# Design review: a minibinder against citrate lyase holo-[acyl-carrier protein] synthase

The starting design was a helical, 69-residue minibinder modelled against citrate lyase holo-[acyl-carrier protein] synthase from Weissella.

Target sequence: MVDIFNEGTPVTLMDVLNNKEWRVDQQRELIAKYTNKVIVAVKLNVPGKIKSNRYITCLFQAGWKKLIANYAEQQVITDMVYVDRLTGPEGFIVIDDDVNTVKQQAIKFEINFRAGRLFDVDVMGGDGKDKQLSRTDLGFDPRKCFVCDQPAKVCARSQKHDINTMKSAINTLCNEYFEVNEYA

Starting binder: MSEKEEEIREIEFEIVAVVEENPDKVADKEEYIINAMEGLDLMDGEDVDEELEFAKEVLEFLEEVIRNN

A model of the two together, with the target as the first chain:
């Protein structure tokens, strides 16, 4: 059993905030450059201060490959991946398709990929807007908590689970993924 | 970006400023705040009113911690 949080350089709160600003800037640039195209923003939702290392990078790259394969090659205008970020790997895909169709496939990836629960796949654009399309806009249930069956937002707001409990659940998920896909 | 989404962003900057201005009083809260900010990301696009209220709660929590130290 690997502890995926045992390696990496811890981030600060300012690192996290600066990265959020960078992500918004990337999204705005892509929306402006690729008028009326759909932007898919991909990151991992990893709690705590260790957000990048070889395990996290490996998981991201595996999920990225699976996700982008779900879209038709002729519809993918461009894509870009930033794997060397202290705050964790991120990527963007520009797609020429209906925003609802793109989001449905993103949700299906999050549900069907074995470690898909760690992925945060945001879909926006299509009509020049930078507003993200939500799961509930399309009639899907909200994202579930890693620890229990409550919606993730309920557990996050109530702070029901301590960080070590969250890390343990994610460690289990990641080790189950690596056992099936690296040693099967 | 909506007015509420901009307000959330402004509160996130204020949270960071408060932490940086009070390192001795809130040093043990940094990882907790990082995880709260990740929780705000999980709420994106679903209910901006609830997200805004959560951001305000996090800031209020920090101010209370500072007041009690």
């Amino acid at each position: 059993m690997v502890d995926i949080f045992n390696e990496g350089t811890p981030v600060t709160l300012m690192d996290v905030l600066n990265n959020k600003e960078w992500r918004v800037d990337q999204q705005r640039e892509l929306i402006a450059k690729y008028t009326n195209k759909v932007i898919v923003a991909v990151k991992l939702n990893v709690p705590g201060k260790i957000k990048s290392n070889r395990y996290i990078t490996c998981l991201f790259q595996a999920g990225w490959k699976k996700l982008i394969a779900n879209y038709a090659e002729q519809q993918v205008i461009t894509d870009m991946v930033y794997v060397d970020r202290l705050t964790g790997p991120e990527g963007f895909i520009v797609i020429d398709d209906d925003v609802n169709t793109v989001k449905q496939q993103a949700i299906k990836f999050e549900i069907n990929f074995r470690a898909g629960r760690l992925f945060d796949v945001d879909v926006m654009g299509g009509d020049g807007k930078d507003k993200q399309l939500s799961r509930t806009d399309l009639g899907f249930d909200p994202r579930k908590c890693f620890v229990c069956d409550q919606p993730a937002k309920v557990c996050a707001r109530s702070q029901k689970h301590d960080i070590n409990t969250m890390k343990s659940a994610i460690n289990t998920l990641c080790n189950e993924y690596f056992e099936v896909n690296e040693y099967a | 970006m909506s007015e509420k989404e901009e307000e959330i962003r402004e509160i996130e900057f204020e949270i960071v400023a408060v932490v940086e201005e009070n390192p001795d009083k809130v040093a043990d809260k940094e990882e907790y705040i990082i995880n709260a900010m990740e929780g705000l990301d999980l709420m994106d696009g679903e209910d901006v009113d609830e997200e805004l209220e959560f951001a305000k709660e996090v800031l209020e929590f920090l101010e209370e911690v500072i007041r009690n130290n």

Binder helices 1 and 3 covered a hydrophobic patch around target L13 and L17. Helix 3 also paired its acidic side chains with target lysines, while helix 4 lay against target R157. All structures and binding outcomes here are computed predictions, not measurements.

Each round mutated the template, meaning the best design so far. Residues belong to the binder unless labelled as the target's.

## Round 1: Y32L/E46D

Y32L/E46D raised computed binding and became the template. L32 gave up the tyrosine's contact with target Q159. The shorter D46 kept the salt bridge to target K153 and added hydrogen bonds to target S134 and T136. These may explain the gain, though neither mutation was tested alone.

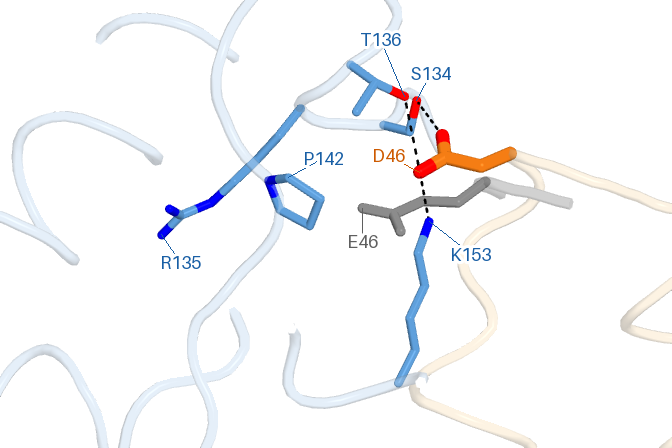
E46D near target S134, T136 and K153, with the old side chain gray, the new one orange and target residues blue. Here and below, any dashes link polar atoms that lie close in one sampled model; the text goes by what most predictions agree on, which may be fewer bonds.

## Round 2: V26I/L40I/D44G

V26I/L40I/D44G was predicted to be harmless, without benefit, so the template stayed. Both isoleucines only grazed the target. Glycine removed the packing of D44 against target Q132 and S134, a loss apparently minor or offset in this design.

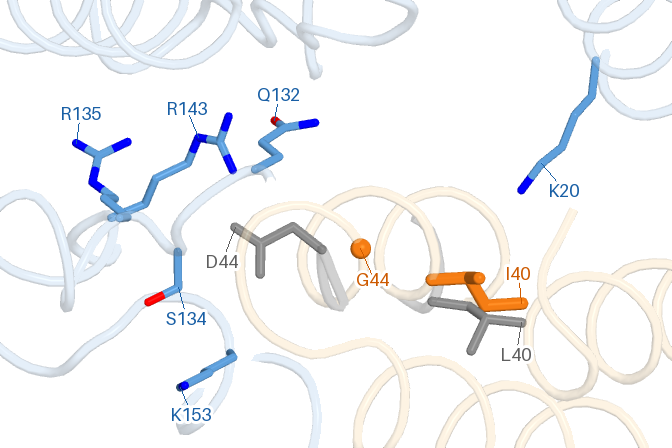
D44G and L40I with target K20, Q132 and S134.

## Round 3: E30S

E30S improved the modelled interface and was kept. Glutamate had touched target T12 and L13 and formed a salt bridge with target K49; serine simply hydrogen-bonded to that lysine. I34, N35 and E38 gained contacts, suggesting that the smaller residue let helix 3 settle better.

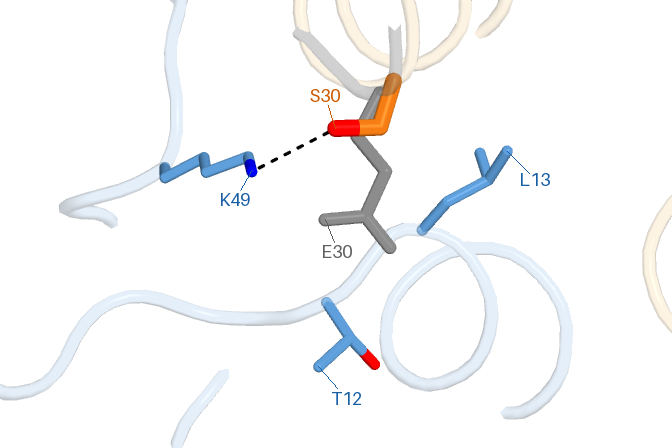
E30S beside target T12, L13 and K49.

## Round 4: G39R

G39R left computed binding about level and was not adopted. Arginine reached target Q159 and hydrogen-bonded to the backbone of target A156 and R157. However, the binder shifted and S30 lost its bond to target K49, perhaps cancelling the gain.

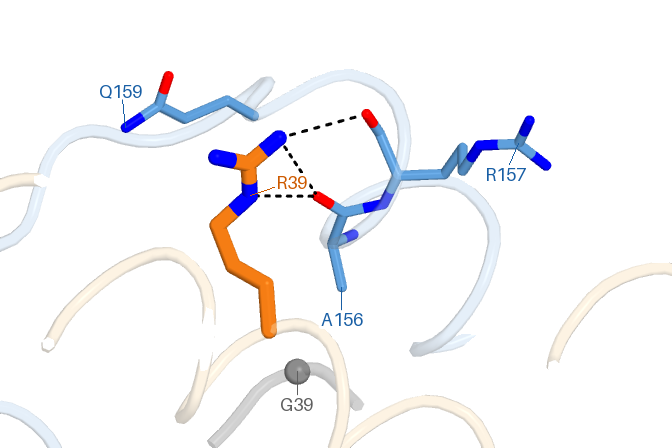
G39R with target A156, R157 and Q159.

## Round 5: D41E/D46N

D41E/D46N was predicted to impair binding and was dropped. D41 had formed salt bridges with target K20, R23 and K43, and the longer glutamate lost the first of these. N46 hydrogen-bonded to target S134, T136 and D137 but carried no charge. Either mutation could have weakened the fit to this basic surface.

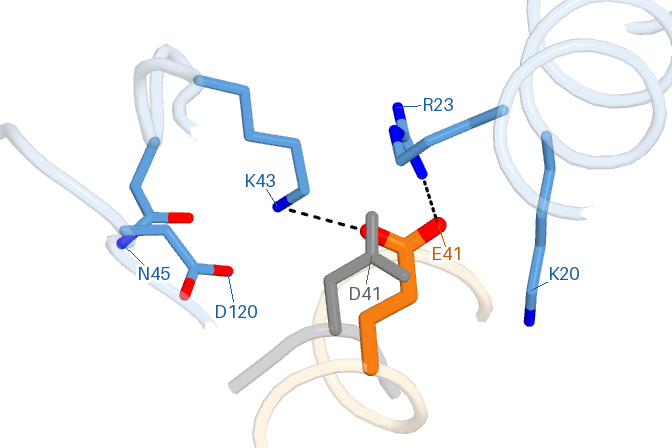
D41E among target K20, R23 and K43.

## Round 6: M37F

With M37F, computed binding went up, and the mutation joined the template. Methionine had rested on target L17, whereas phenylalanine spanned target V16, L17 and K20. The ring probably covered the hydrophobic patch and the lysine's aliphatic stem more fully.

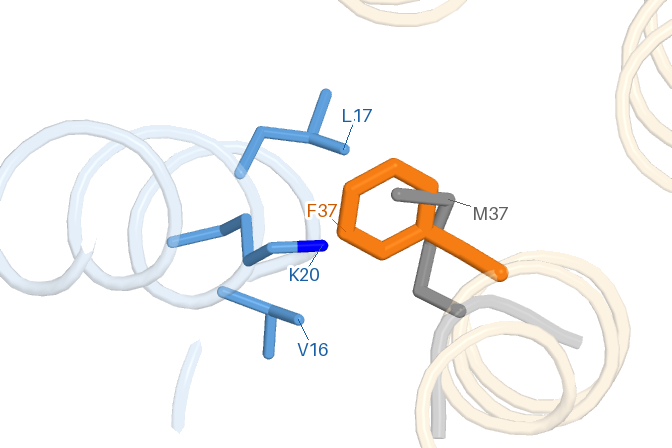
M37F against target V16, L17 and K20.

## Round 7: G39R

G39R, now on the template carrying F37, sent computed binding sharply down and was discarded. Where glycine had scarcely reached the target, arginine made the same contacts as in round 4, so these do not explain the different result. Elsewhere, R9 lost its packing against target V24.

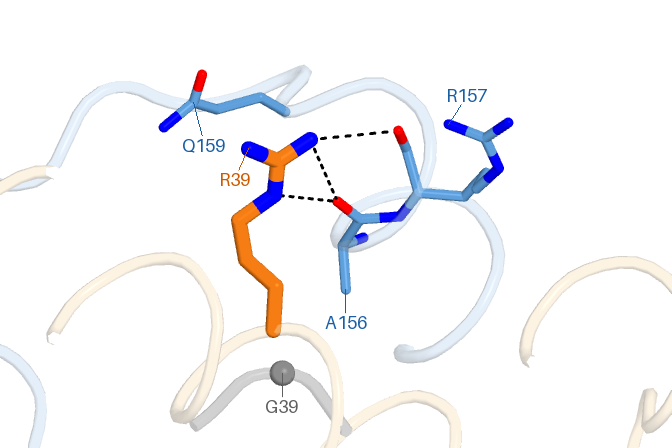
G39R beside target A156, R157 and Q159.

## Round 8: L32G/I33L/D41Q

The modelled interface deteriorated greatly with L32G/I33L/D41Q, and the template stood. L33 still met target L13, but neutral Q41 exchanged the salt bridges to target K20, R23 and K43 for a hydrogen bond and packing with target K20. The lost charge is a likely cause, although G32 may also have destabilized helix 3.

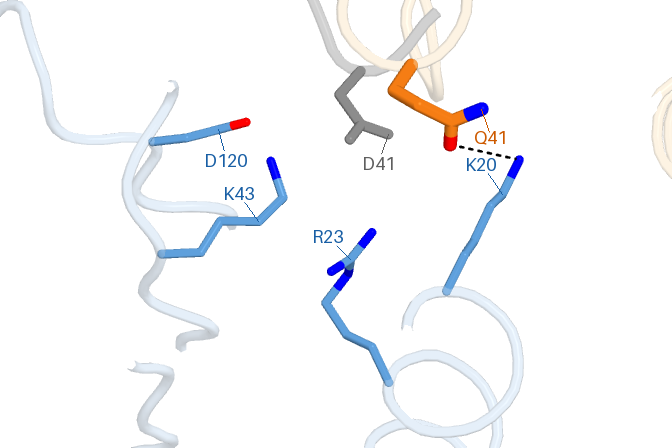
D41Q with target K20, R23, K43 and D120.

## Round 9: E12R/A36L/D47E

E12R/A36L/D47E was predicted to be helpful and was carried forward. Position 12 switched its salt bridge from target K20 to target E21, while lying against the lysine. L36 packed against target R157 and Q159, and E47 paired with target K153, where aspartate had made no lasting contact. Any of the mutations could have contributed.

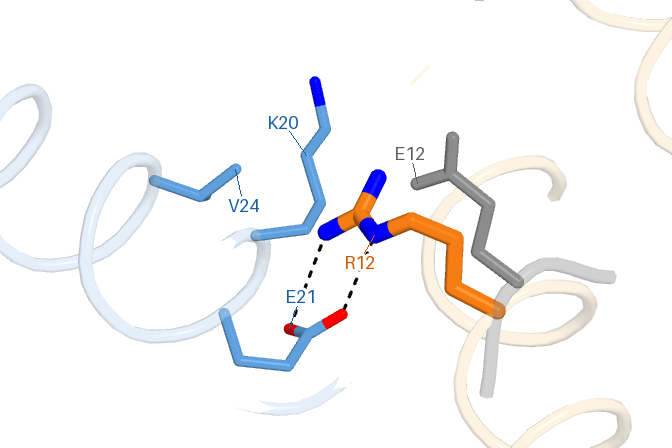
E12R near target K20, E21 and V24.

## Round 10: R12K/D44S/E53D

R12K/D44S/E53D lowered computed binding and was set aside. K12 lost the bridge to target E21 and sat near the like charge of target K20. D44 had by now acquired a salt bridge to target K103 and a hydrogen bond to the backbone of target R135; serine made neither. Position 53 stayed peripheral, making the other mutations likelier causes.

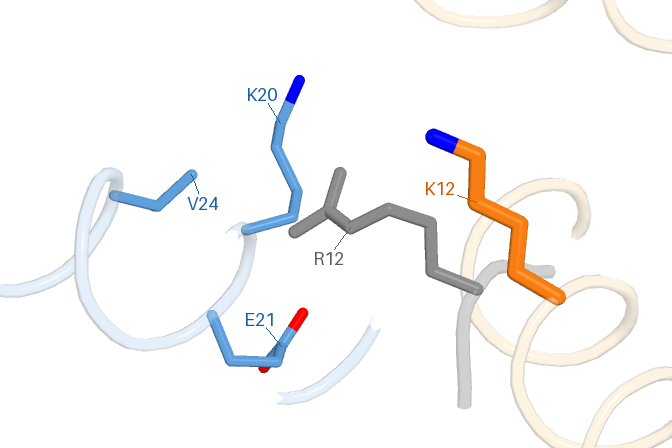
R12K near target K20, E21 and V24.

## Round 11: E20R

E20R was predicted to be harmful and was not kept. It traded packing against target M14 for a hydrogen bond to target N18. R12 also lost its bridge to target E21, so the cost may have been spread along helix 1.

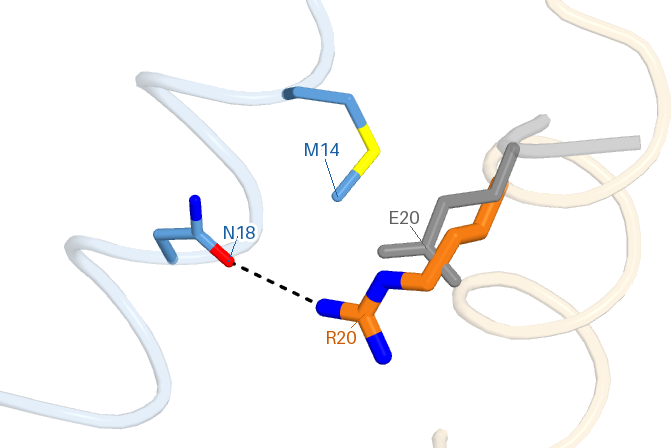
E20R with target M14 and N18.

## Round 12: F37W

Computed binding went down with F37W, so phenylalanine remained. Tryptophan still met target L17 and K20 but no longer target V16. Methionine had also missed that valine, which suggests that fit mattered more than bulk.

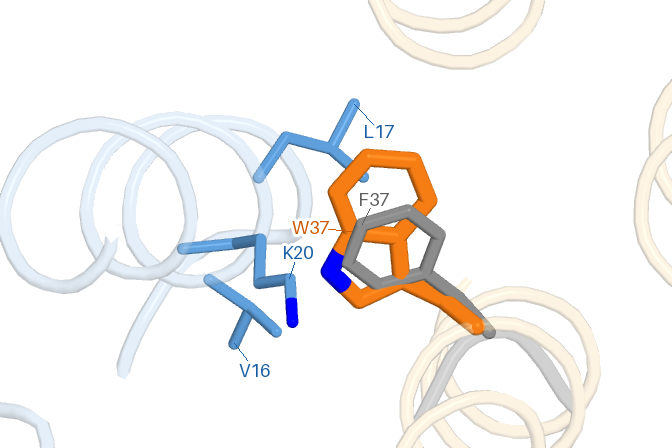
F37W alongside target V16, L17 and K20.

## Round 13: I33V/D41K

I33V/D41K was predicted to impair binding severely and was rejected. The smaller V33 nearly lost touch with target L13. K41 brought a positive charge to the basic cluster of target K20, R23 and K43 and forfeited the salt bridges there. Charge reversal plausibly dominated, though it was not isolated.

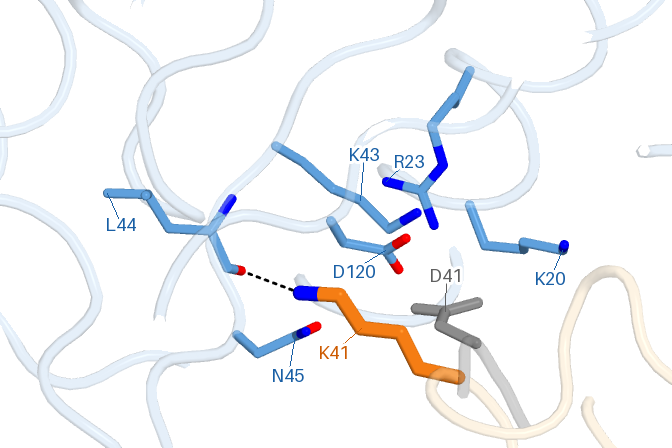
D41K with target K20, R23, K43 and D120.

## Round 14: D44G

D44G alone made computed binding fall steeply, and the template was retained. Glycine lost the contacts with target K103, S134 and R135, and some helix 1 contacts disappeared too. In round 2, D44 had lacked the salt bridge and backbone bond, which may be why its removal was tolerated then.

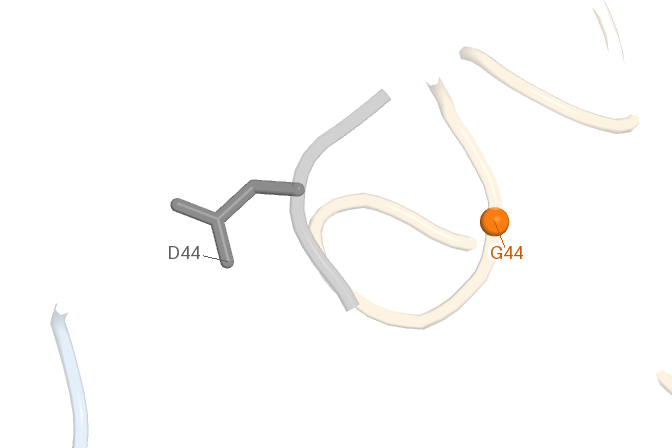
D44G, with the old binder overlaid on the new pose.

## Round 15: V19I/D44T

With V19I/D44T the modelled interface deteriorated, and neither mutation was kept. I19 held on to target L13 and M14 but lost target L17. T44 contacted target K20 and Q132 in place of the aspartate's partners. Either loss could account for the decline.

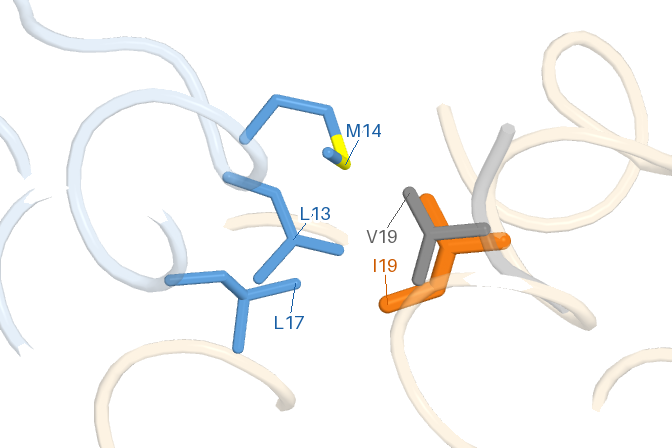
V19I beside target L13, M14 and L17.

## Round 16: D44N

D44N reduced computed binding and was not adopted. Although similar to aspartate in shape, asparagine lost the contacts with target K103, S134 and R135 and only brushed target K20 and Q132. This suggests that the negative charge anchored the loop.

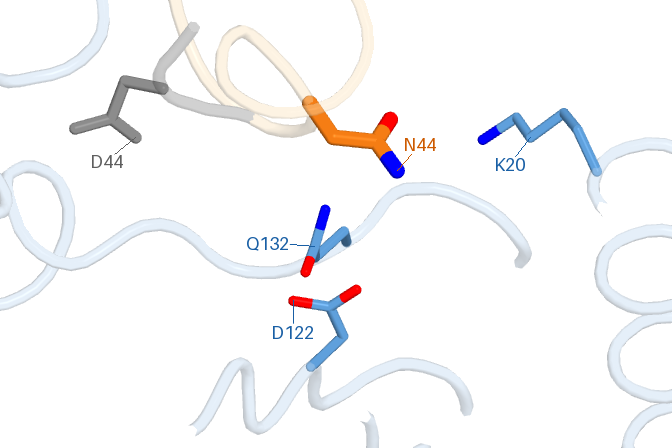
D44N with target K20, D122 and Q132, the old binder overlaid on the new pose.

## The resulting design

The best design came from round 9 and carried E12R/E30S/Y32L/A36L/M37F/E46D/D47E. Its predicted binding was far better than that of the starting design.

Final binder: MSEKEEEIREIRFEIVAVVEENPDKVADKSELIINLFEGLDLMDGDEVDEELEFAKEVLEFLEEVIRNN

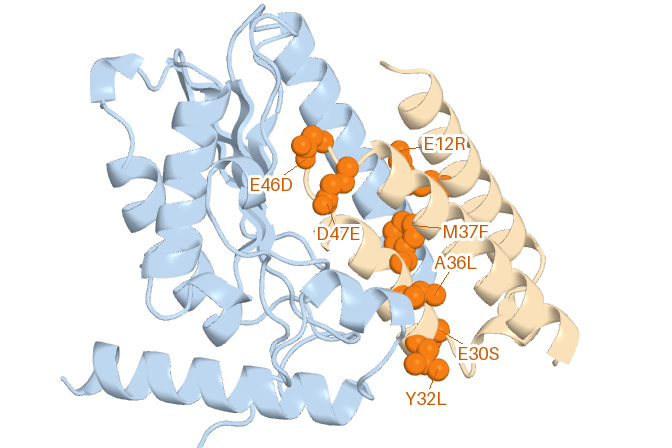
The final complex, with the target pale blue, the binder pale orange and side chains changed from the start as orange spheres.

## What the target wants

The predictions favored hydrophobic cover for target L13, M14, V16 and L17, supplied by binder I15, V16, V19, I33, I34 and F37. The clearest gains to attribute came from single mutations: phenylalanine at 37 outperformed methionine and tryptophan, and a small, polar serine at 30 outperformed glutamate.

Around that patch, the favored design met target lysines and arginines with acids: E31, E38, D41, D44, E47 and E57. Aspartate was preferred at 41, facing target K20, R23 and K43, although every alternative came with other mutations. It was also preferred at 44 once it reached target K103. R12, L32, L36, D46 and E47 were supported only as members of groups.

The predictions argued against lengthening, neutralizing or reversing the charge of D41, removing the charge from an engaged D44, enlarging F37, or placing arginine at 20 or 39, even though it formed new hydrogen bonds there.